# A Nanobody on a Helical Face: Which Side Chains Does the Site Reward?

Start with an arginine. It stands on a helix of the target, offering a positive charge and a long, greasy stem, and an aspartate of our starting nanobody already pairs with it. Around it lie leucines, a methionine and a phenylalanine, with two lysines at the edge.

The target is an ERCC4 domain-containing protein from Ruminococcus, possibly one domain of it; such domains are best known from DNA-repair nucleases. Every pose and every verdict in this talk is a structure model's opinion of the interface, not a laboratory measurement.

Target sequence: MKTVRCTKLSNNDEKKDFMKKVTILVDTREQQNSHITEVFSNLGIMFKSQKLDFGDYSFIVDGKDFSRSCVVERKADINEVYGNVTSDRERIEKELDTISRNAQQCTFMLEKCSGWEHLKGFELSEMQAGKQGRKVCNIGATVYSTLQAWRCGNRYSFSVEFVPETNRSALKILEVFFWYYHNYKKQTAPRR

Starting nanobody: QVQLVESGGGLVQAGGSLRLSCAASRSLSDYNFVGWYRQAPGKQRELVADIITKGLTTYADSVKGRFTIARDNAKNTAYLQMNSLKPEDTAVYYCNALRVFFSGENLWGQGTQVTVSS

Backbone model:
């Protein structure tokens, strides 16, 4: 057992304090997100609608607005990302460039996906693929390769977080913002 | 250390009912999510139902209208009422409790077998 006495509140106490103080910002263009906002309401987390310059979610704590510093971009499923990396690619790359130039942290939150292995193996059903005339699907491989090319090697600055159960998306958002704010406080704390 | 103890599993005919119970050894009031997962042979573990501190419930589409979750914080117990059971509901059912952000606070029960015969 470690005998060191902590000079600060435990992380659990700090997390409780954060949850009381935070206001989650939800971009005015965010759609189909009741599963997230209902969880915030049930947990007693403050949130409000606000136009964000980029990203879908950000936060305010103690009057400080982090919407140009730390954002979450929500993707509802792997198929949405496939559309982003194929038909919408130029627009999405422009958005990623803007985020990379302005925010310190951008988190891609991918719902209904359990991780990189699930993503790489993803295929559309034969019926869904048939609507586009394709017989062999490599959708997961395409999304995987593109996300890795975008986020590795300093091309764009973002991380990826997976949320297999969408009723946990609100928790992922809170987790990202808590740890960002935790480190922000350390970097801006007065000396002495 | 909080422990979760499950009961109520067993063998049942299709169309029948079972009620699962999950008793906690200490207070559940600190756990924001309490719920049930299941795992069928050869499949990944999946959420069946959960309930958040102030009563918001979530159900898997495959069980909506047939299953009902409740929690009784005074008794430190969660319940899953399973009606109109189908052979596809056959699985090991696990109780789960989760505190938001807290390290080491994703608790699992041992699991209880539910078998639905046709």
């Amino acid at each position: 057992m470690k005998t060191v006495r902590c000079t600060k509140l435990s992380n659990n106490d700090e997390k409780k304090d954060f949850m009381k103080k935070v206001t989650i910002l939800v971009d005015t263009r965010e759609q189909q997100n009741s599963h997230i906002t209902e969880v915030f309401s049930n947990l007693g987390i403050m949130f409000k609608s606000q136009k964000l310059d980029f990203g879908d979610y950000s936060f305010i704590v103690d009057g400080k607005d982090f919407s140009r510093s730390c954002v979450v971009e929500r993707k509802a499923d792997i198929n949405e990302v496939y559309g982003n990396v194929t038909s919408d690619r130029e627009r999405i790359e422009k958005e990623l460039d803007t985020i990379s130039r302005n925010a310190q942290q951008c988190t891609f939150m991918l719902e209904k996906c359990s991780g990189w292995e699930h993503l790489k193996g993803f295929e559309l059903s034969e019926m869904q693929a048939g609507k586009q005339g394709r017989k062999v699907c490599n959708i997961g491989a395409t999304v995987y390769s593109t996300l890795q090319a975008w986020r590795c090697g300093n091309r764009y600055s973002f991380s990826v977080e997976f949320v297999p159960e969408t009723n946990r998306s609100a928790l992922k958002i809170l987790e990202v913002f808590f740890w960002y704010y935790h480190n922000y406080k350390k970097q801006t704390a007065p000396r002495r | 250390q909080v422990q979760l103890v499950e009961s109520g599993g067993g063998l049942v005919q299709a169309g029948g009912s079972l009620r699962l119970s999950c008793a906690a050894s200490r207070s559940l009031s600190d756990y924001n999510f309490v719920g049930w997962y299941r795992q069928a042979p050869g499949k990944q573990r999946e959420l069946v139902a959960d309930i958040i501190t102030k009563g918001l419930t979530t159900y898997a589409d495959s069980v909506k209208g047939r299953f009902t979750i409740a929690r009784d914080n005074a008794k430190n117990t969660a319940y899953l009422q399973m009606n109109s059971l189908k052979p596809e509901d056959t699985a090991v059912y696990y109780c789960n409790a989760l505190r938001v952000f807290f390290s080491g606070e994703n608790l699992w029960g041992q699991g209880t077998q539910v078998t639905v015969s046709s």

Numbering simply counts along each chain, so it won't match standard antibody schemes. Our arginine is target Arg168, and its partner is binder Asp50. Binder Phe101, in CDR3, lies against target Met19, Leu174 and Phe178. Binder Leu56, in CDR2, covers target Glu38, Val39 and Asn42. Each design changes the parent sequence, meaning the best so far. Try guessing each outcome before I give it.

## 1. Phe33→Leu

The first swap is in CDR1. Binder Phe33 rests against target Arg168 and Leu171, an aromatic ring over a long side chain and a greasy neighbor.

Predicted binding is far weaker, and the parent sequence stays. The model no longer settles on a believable way to dock residue 33, so there are no new contacts to read. Leucine is smaller and lacks the ring, which probably leaves Arg168 and Leu171 less well covered in this background.

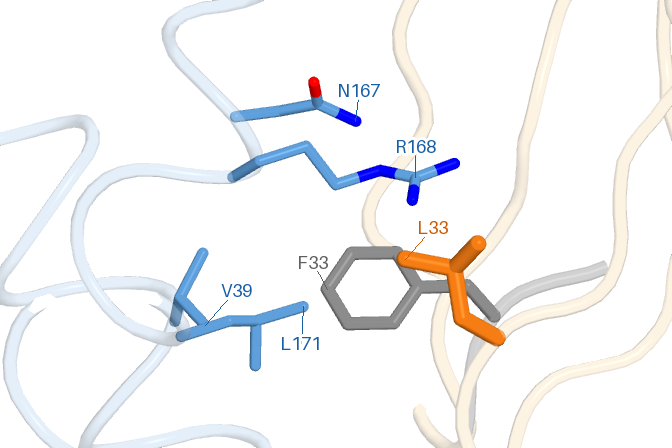
Close-up of Phe33→Leu, with the old side chain gray, the new one orange, and target Val39, Asn167, Arg168 and Leu171 blue. The close-ups each come from a single predicted structure, whose polar contacts are dashed; the description keeps to bonds found in a majority of the models.

## 2. Phe102→Leu with Ser103→Leu

Two neighbors in CDR3 change together. Binder Phe102 lies on target Asn12 and Lys15, while Ser103 only grazes Lys15.

Predicted binding is essentially unchanged, so the parent sequence is kept. Leu102 holds Asn12 but not Lys15, and Leu103 reaches Glu175. Nearby, Phe101 picks up Lys16 but gives up Leu174 and Glu175, and framework Tyr37 loses its hydrogen bond to Arg168. Gains and losses may roughly cancel.

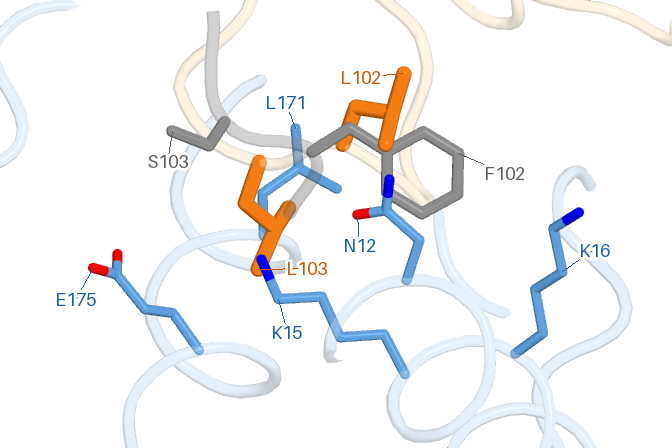
Close-up of Phe102→Leu and Ser103→Leu, with target Asn12, Lys15, Lys16, Leu171 and Glu175 drawn.

## 3. Asn32→Ile

Back in CDR1, binder Asn32 sits on target Leu43. The swap puts a purely greasy side chain in place of a polar one.

This design is expected to bind about as well as the parent sequence, which therefore stays. Ile32 still covers Leu43. Binder Asp30 gains a salt bridge with target Lys16, while Val100 lets go of Leu43. A better greasy match at one spot seems to bring little overall.

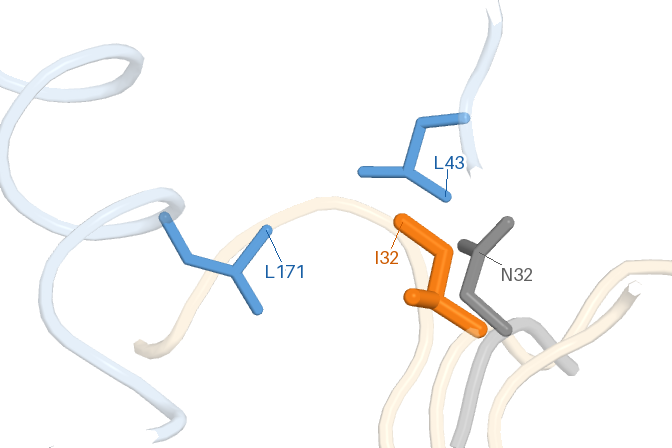
Close-up of Asn32→Ile, with target Leu43 and Leu171 drawn.

## 4. Ile52→Leu with Thr58→Tyr

Now two CDR2 positions. Binder Ile52 leans on target Val39 and Asn42; Thr58 touches Asn167.

The pair is expected to be a stronger binder, and both swaps are carried forward. Leu52 keeps Asn42, and Tyr58 keeps Asn167 with a much larger, aromatic side chain. That extra surface may help, but the swaps arrive together, so neither can claim the credit. Phe101 loses its touch on Phe178, a reminder that contact lists don't explain everything.

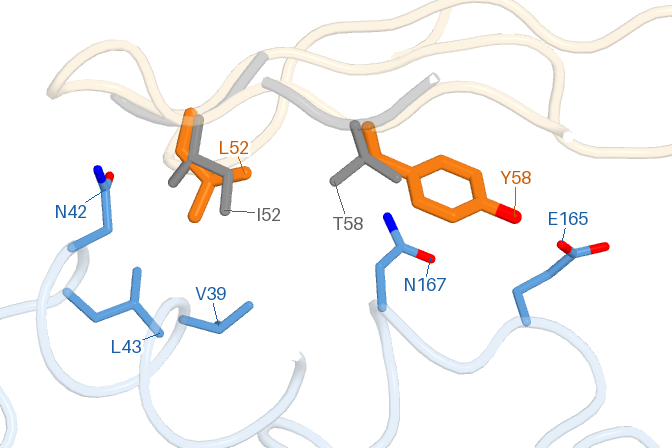
Close-up of Ile52→Leu and Thr58→Tyr, with target Val39, Asn42, Leu43, Glu165 and Asn167 drawn.

## 5. Leu52→Ser with Val100→Leu

Binder Leu52 rests on target Asn42. Val100, in CDR3, touches Met19, Leu43 and Leu171, a thoroughly greasy set.

Predicted binding is weaker, and the parent sequence stands. Ser52 makes a hydrogen bond to Asn42, but Leu100 turns up against Asn12 and Lys16 instead of its former greasy partners. Phe101's backbone hydrogen bond to Lys15 also disappears. The likely cost is a greasy side chain moved to polar company, though the pair can't be separated.

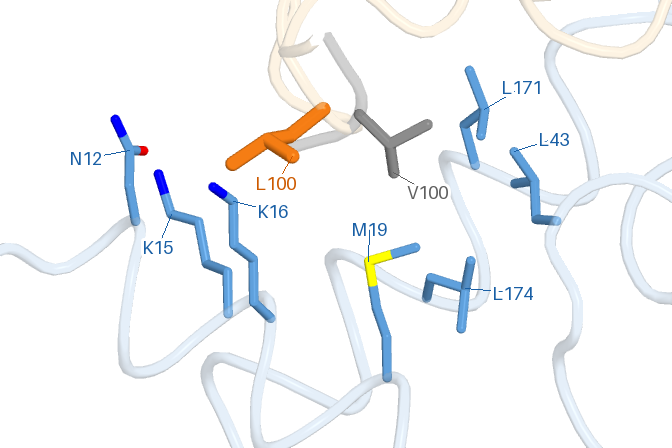
Close-up of Val100→Leu, with target Asn12, Lys15, Lys16, Met19, Leu43, Leu171 and Leu174 drawn.

## 6. Tyr31→Phe, Phe33→Leu, Leu98→Glu and Ser103→Asp

Four swaps at once. Binder Tyr31 and Ser103 have no steady partner on the target. Phe33 covers Arg168 and Leu171, and Leu98 merely brushes the same two.

Predicted binding is stronger, and all four swaps join the parent sequence. Glu98 forms a salt bridge with Arg168. Asp103 forms one with Lys15, and adds a side-chain hydrogen bond to the backbone of Asn11 and a backbone hydrogen bond to Asn12. Two acids facing two bases is a plausible reason. Leu33 now only skims Arg168, and Phe31 still touches nothing steadily. Leucine at 33 looked poor alone, so its acceptance here may depend on its companions.

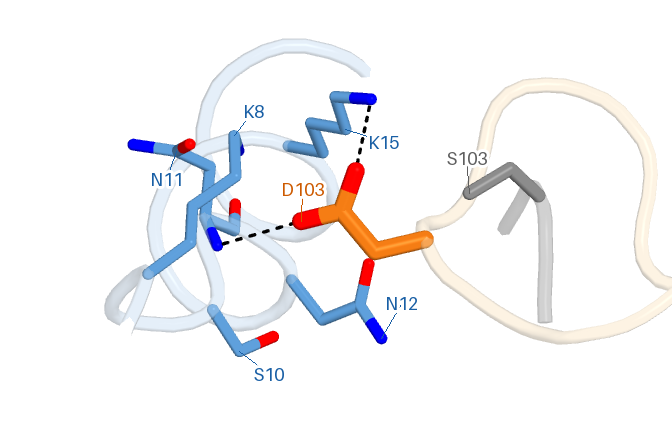
Close-up of Ser103→Asp, with the old binder laid onto the new pose and target Lys8, Ser10, Asn11, Asn12 and Lys15 drawn.

## 7. Phe102→Tyr

In CDR3, binder Phe102 now spans target Asn12, Lys15, Lys16 and Met19. The swap adds one hydroxyl to the ring.

The verdict is a tie by prediction, and the parent sequence remains. Tyr102 keeps Asn12, Lys15 and Lys16 but drops Met19. The surroundings are mostly polar, so a hydroxyl is probably tolerable here.

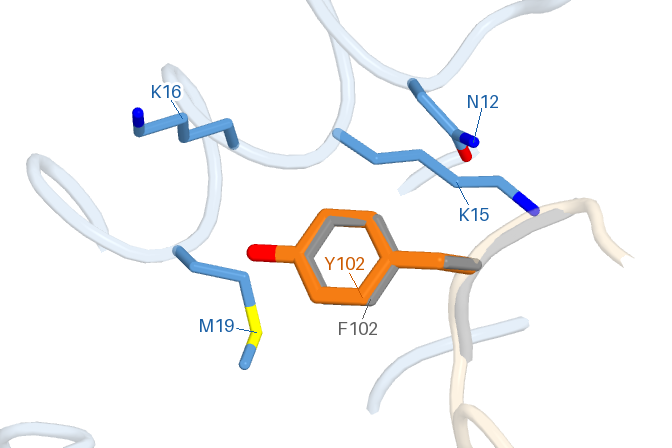
Close-up of Phe102→Tyr, with target Asn12, Lys15, Lys16 and Met19 drawn.

## 8. Phe101→Leu

One residue earlier, binder Phe101 lies against target Lys15, Met19, Leu174 and Phe178, and its backbone hydrogen-bonds to Lys15.

Predicted binding is far weaker; the parent sequence stays. Leu101 keeps the backbone bond and most of the neighbors, trading Phe178 for Glu175. Asp103, however, loses its bonds to Asn11 and Asn12. Leucine is greasy but smaller and has no ring, so it probably fills this patch less well.

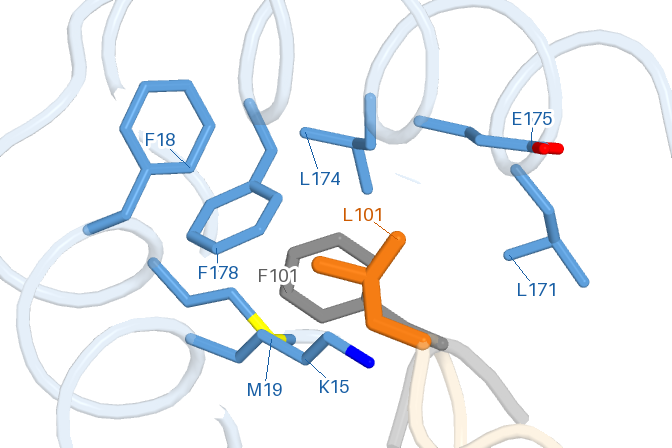
Close-up of Phe101→Leu, with target Lys15, Phe18, Met19, Leu171, Leu174, Glu175 and Phe178 drawn.

## 9. Asn32→Asp

We return to CDR1, where binder Asn32 now just skims target Leu43. The swap is nearly the same size but brings a negative charge.

This design is expected to be a stronger binder, and Asp32 enters the parent sequence. Asp32 sits against Leu171, Asp30 pairs with Lys16, and Tyr37 regains its hydrogen bond to Arg168. The Asp30 pairing also appeared with Ile32, without a predicted gain, so it can't be the whole story. The added negative charge near a basic surface may help.

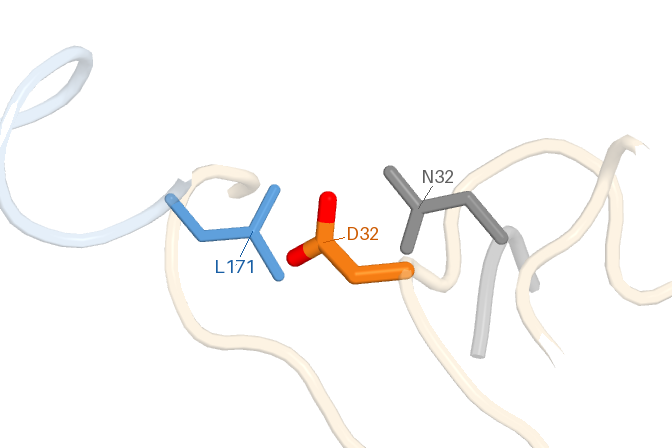
Close-up of Asn32→Asp, with the old binder laid onto the new pose and target Leu171 drawn.

## 10. Lys54→Asp

In CDR2, binder Lys54 rests on target Asn42 and hydrogen-bonds to it through its own backbone. The swap shortens the side chain and reverses its charge.

Predicted binding is far weaker, and the parent sequence is retained. Asp54 still touches Asn42, but the backbone bond is gone. So are two salt bridges elsewhere, Asp30 with Lys16 and Asp50 with Arg168. An acid is evidently no automatic gain, though the contacts don't show why those distant pairs break.

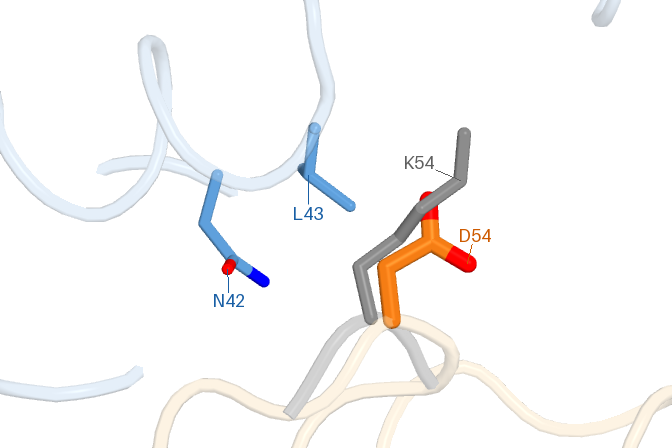
Close-up of Lys54→Asp, with target Asn42 and Leu43 drawn.

## 11. Leu33→Tyr, Tyr58→Trp, Phe102→Leu and Gly104→Ala

Another group of four. Binder Leu33 covers target Arg168 and Leu171, Tyr58 covers Asn167, and Phe102 spans Asn12, Lys15, Lys16 and Met19. Gly104 has no steady contact.

Predicted binding is weaker, so none of these is kept. Tyr33 actually gains, touching Asn167 and hydrogen-bonding to its backbone. Trp58 holds Asn167, while Leu102 loses Met19. Asp30 drops Lys16 and Tyr37 drops Arg168. Those lost polar links may outweigh the gains, but no single swap can be blamed.

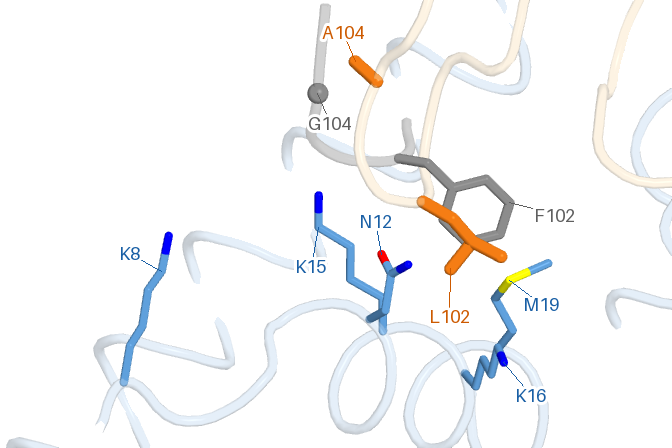
Close-up of Phe102→Leu and Gly104→Ala, with target Lys8, Asn12, Lys15, Lys16 and Met19 drawn.

## 12. Asp103→Asn with Gly104→Asn

Binder Asp103 has a salt bridge with target Lys15, a side-chain hydrogen bond to the backbone of Asn11 and a backbone bond to Asn12. Gly104 has no steady partner.

Predicted binding is far weaker, and the parent sequence holds. Asn103 keeps the Asn12 bond and hydrogen-bonds to Lys15, but without a charge it can't form a salt bridge. Asn104 still finds no partner. Losing that charge is a likely cost, although Asn104 may share the blame.

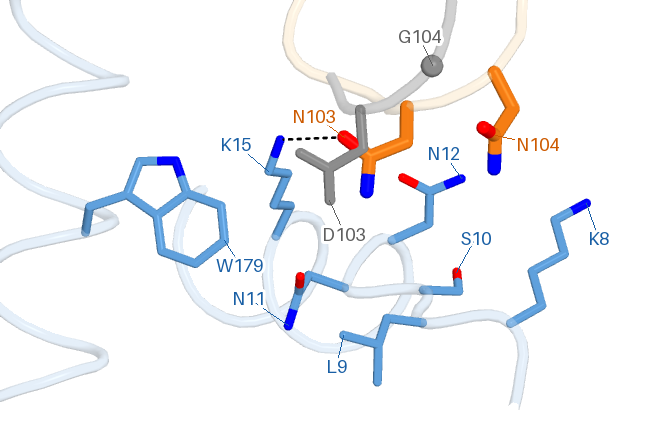
Close-up of Asp103→Asn and Gly104→Asn, with target Lys8, Leu9, Ser10, Asn11, Asn12, Lys15 and Trp179 drawn.

## 13. Phe102→Met

Binder Phe102 is swapped on its own, starting from the same contacts with target Asn12, Lys15, Lys16 and Met19.

Predicted binding is weaker, and Phe102 stays. Met102 keeps Asn12 and Lys16 but loses Lys15 and Met19. Methionine is greasy but has no flat ring, and the ring is probably what covers this spread of neighbors.

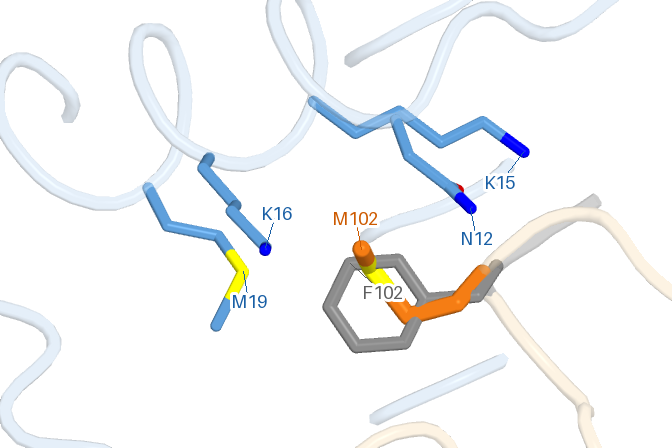
Close-up of Phe102→Met, with target Asn12, Lys15, Lys16 and Met19 drawn.

## 14. Leu33→Arg, Leu56→Asn, Phe101→Met and Asp103→Glu

Four contact residues change together: Leu33 on target Arg168 and Leu171, Leu56 on Glu38, Val39 and Asn42, Phe101 across the greasy patch, and Asp103 at Lys15.

Predicted binding is far weaker; the parent sequence survives. The model finds no trustworthy placement for any of the four. Arg33 would bring a positive charge toward Arg168, a plausible source of repulsion, but the swaps can't be told apart.

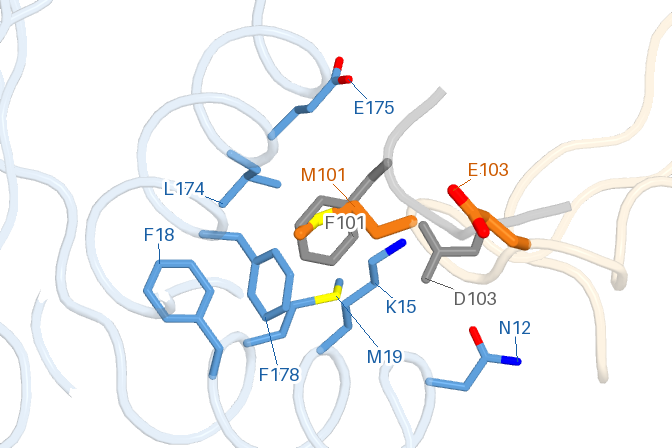
Close-up of Phe101→Met and Asp103→Glu, with target Asn12, Lys15, Phe18, Met19, Leu174, Glu175 and Phe178 drawn.

## 15. Leu56→Trp

This CDR2 swap stands alone. Binder Leu56 covers target Glu38, Val39 and Asn42, and tryptophan is far bulkier.

Predicted binding is far weaker, so Leu56 remains. Yet Trp56 keeps all three contacts and adds Asn167. The list alone doesn't explain the drop; a side chain too large for the space is one possibility.

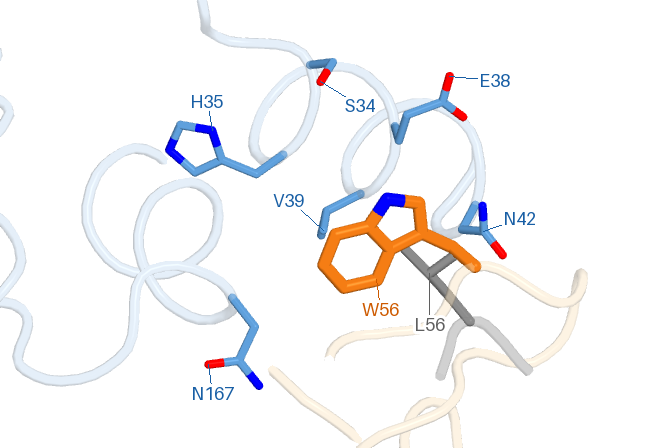
Close-up of Leu56→Trp, with target Ser34, His35, Glu38, Val39, Asn42 and Asn167 drawn.

## 16. Thr53→Asn with Phe101→Trp

Binder Thr53 just grazes target Leu43. Phe101 touches Lys15, Met19, Leu171, Leu174, Glu175 and Phe178.

Predicted binding is far weaker, and neither swap is kept. Trp101 retains everything except Leu171, and Asn53 grazes Asn42 instead. Asp30 loses Lys16 and Asp32 loses Leu171. The larger ring system may fit poorly, though Asn53 can't be ruled out.

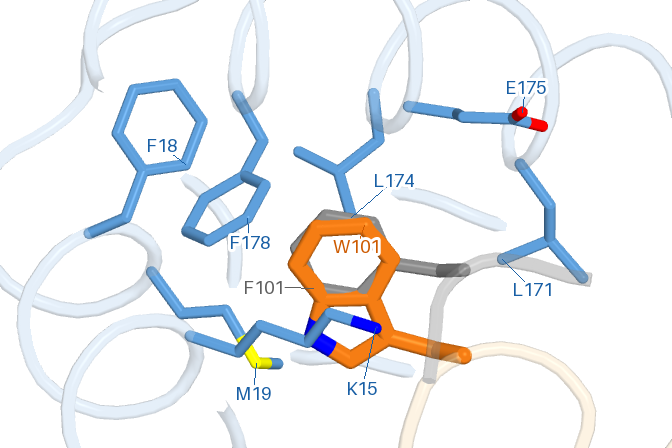
Close-up of Phe101→Trp, with target Lys15, Phe18, Met19, Leu171, Leu174, Glu175 and Phe178 drawn.

## 17. Phe101→Tyr

The same phenylalanine, with the same target contacts, now gains only a hydroxyl.

Predicted binding is far weaker, and the parent sequence is unchanged. Tyr101 keeps its backbone bond to Lys15 but loses Glu175 and Phe178. Asp30, Asp32 and Tyr37 also lose their partners. A polar hydroxyl probably suits this greasy patch badly.

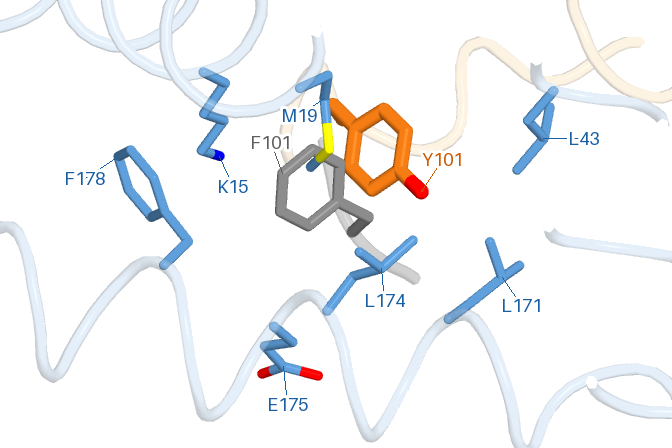
Close-up of Phe101→Tyr, with target Lys15, Met19, Leu43, Leu171, Leu174, Glu175 and Phe178 drawn.

## What this target wants

The best design overall is the one that gained Asp32. It is predicted to bind far more strongly than the starting nanobody.

Best design: QVQLVESGGGLVQAGGSLRLSCAASRSLSDFDLVGWYRQAPGKQRELVADILTKGLTYYADSVKGRFTIARDNAKNTAYLQMNSLKPEDTAVYYCNAERVFFDGENLWGQGTQVTVSS

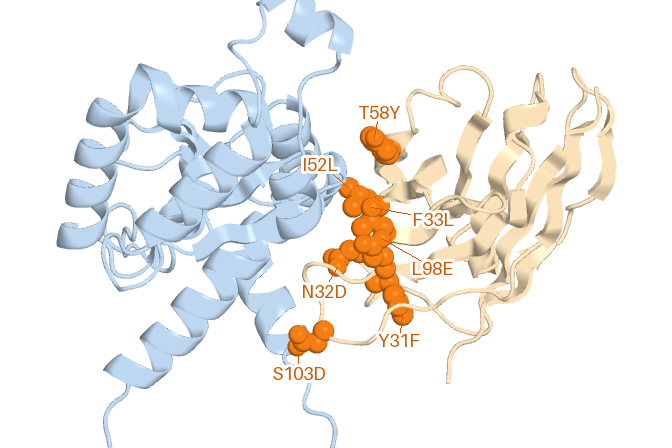
The whole final complex, with the target pale blue, the binder pale orange, and side chains that differ from the start as orange spheres.

The predictions favor phenylalanine at binder position 101, against target Met19, Leu171, Leu174 and Phe178. Leucine and tyrosine each fail there alone; methionine and tryptophan fail in company. Position 102 is more forgiving: tyrosine matches phenylalanine, methionine falls short, and leucine gives mixed results in combinations.

Around the basic residues, they favor acids in the right places. Asp50 and Glu98 face Arg168, Asp30 faces Lys16, and Asp103 faces Lys15. Asp32 is the clearest single gain. Glu98 and Asp103 came in a group, so their separate worth is unproven, and Asp54 warns against adding acids everywhere.

In CDR2, keep Leu56 at its present size and leave Lys54 alone. Leu52 and Tyr58 arrived together in a favored pair, so hold them with less certainty. Position 33 depends on context: leucine fails alone at first, yet sits in the best design. Avoid bulk at 56, any tested replacement at 101, and loss of the acid at 103.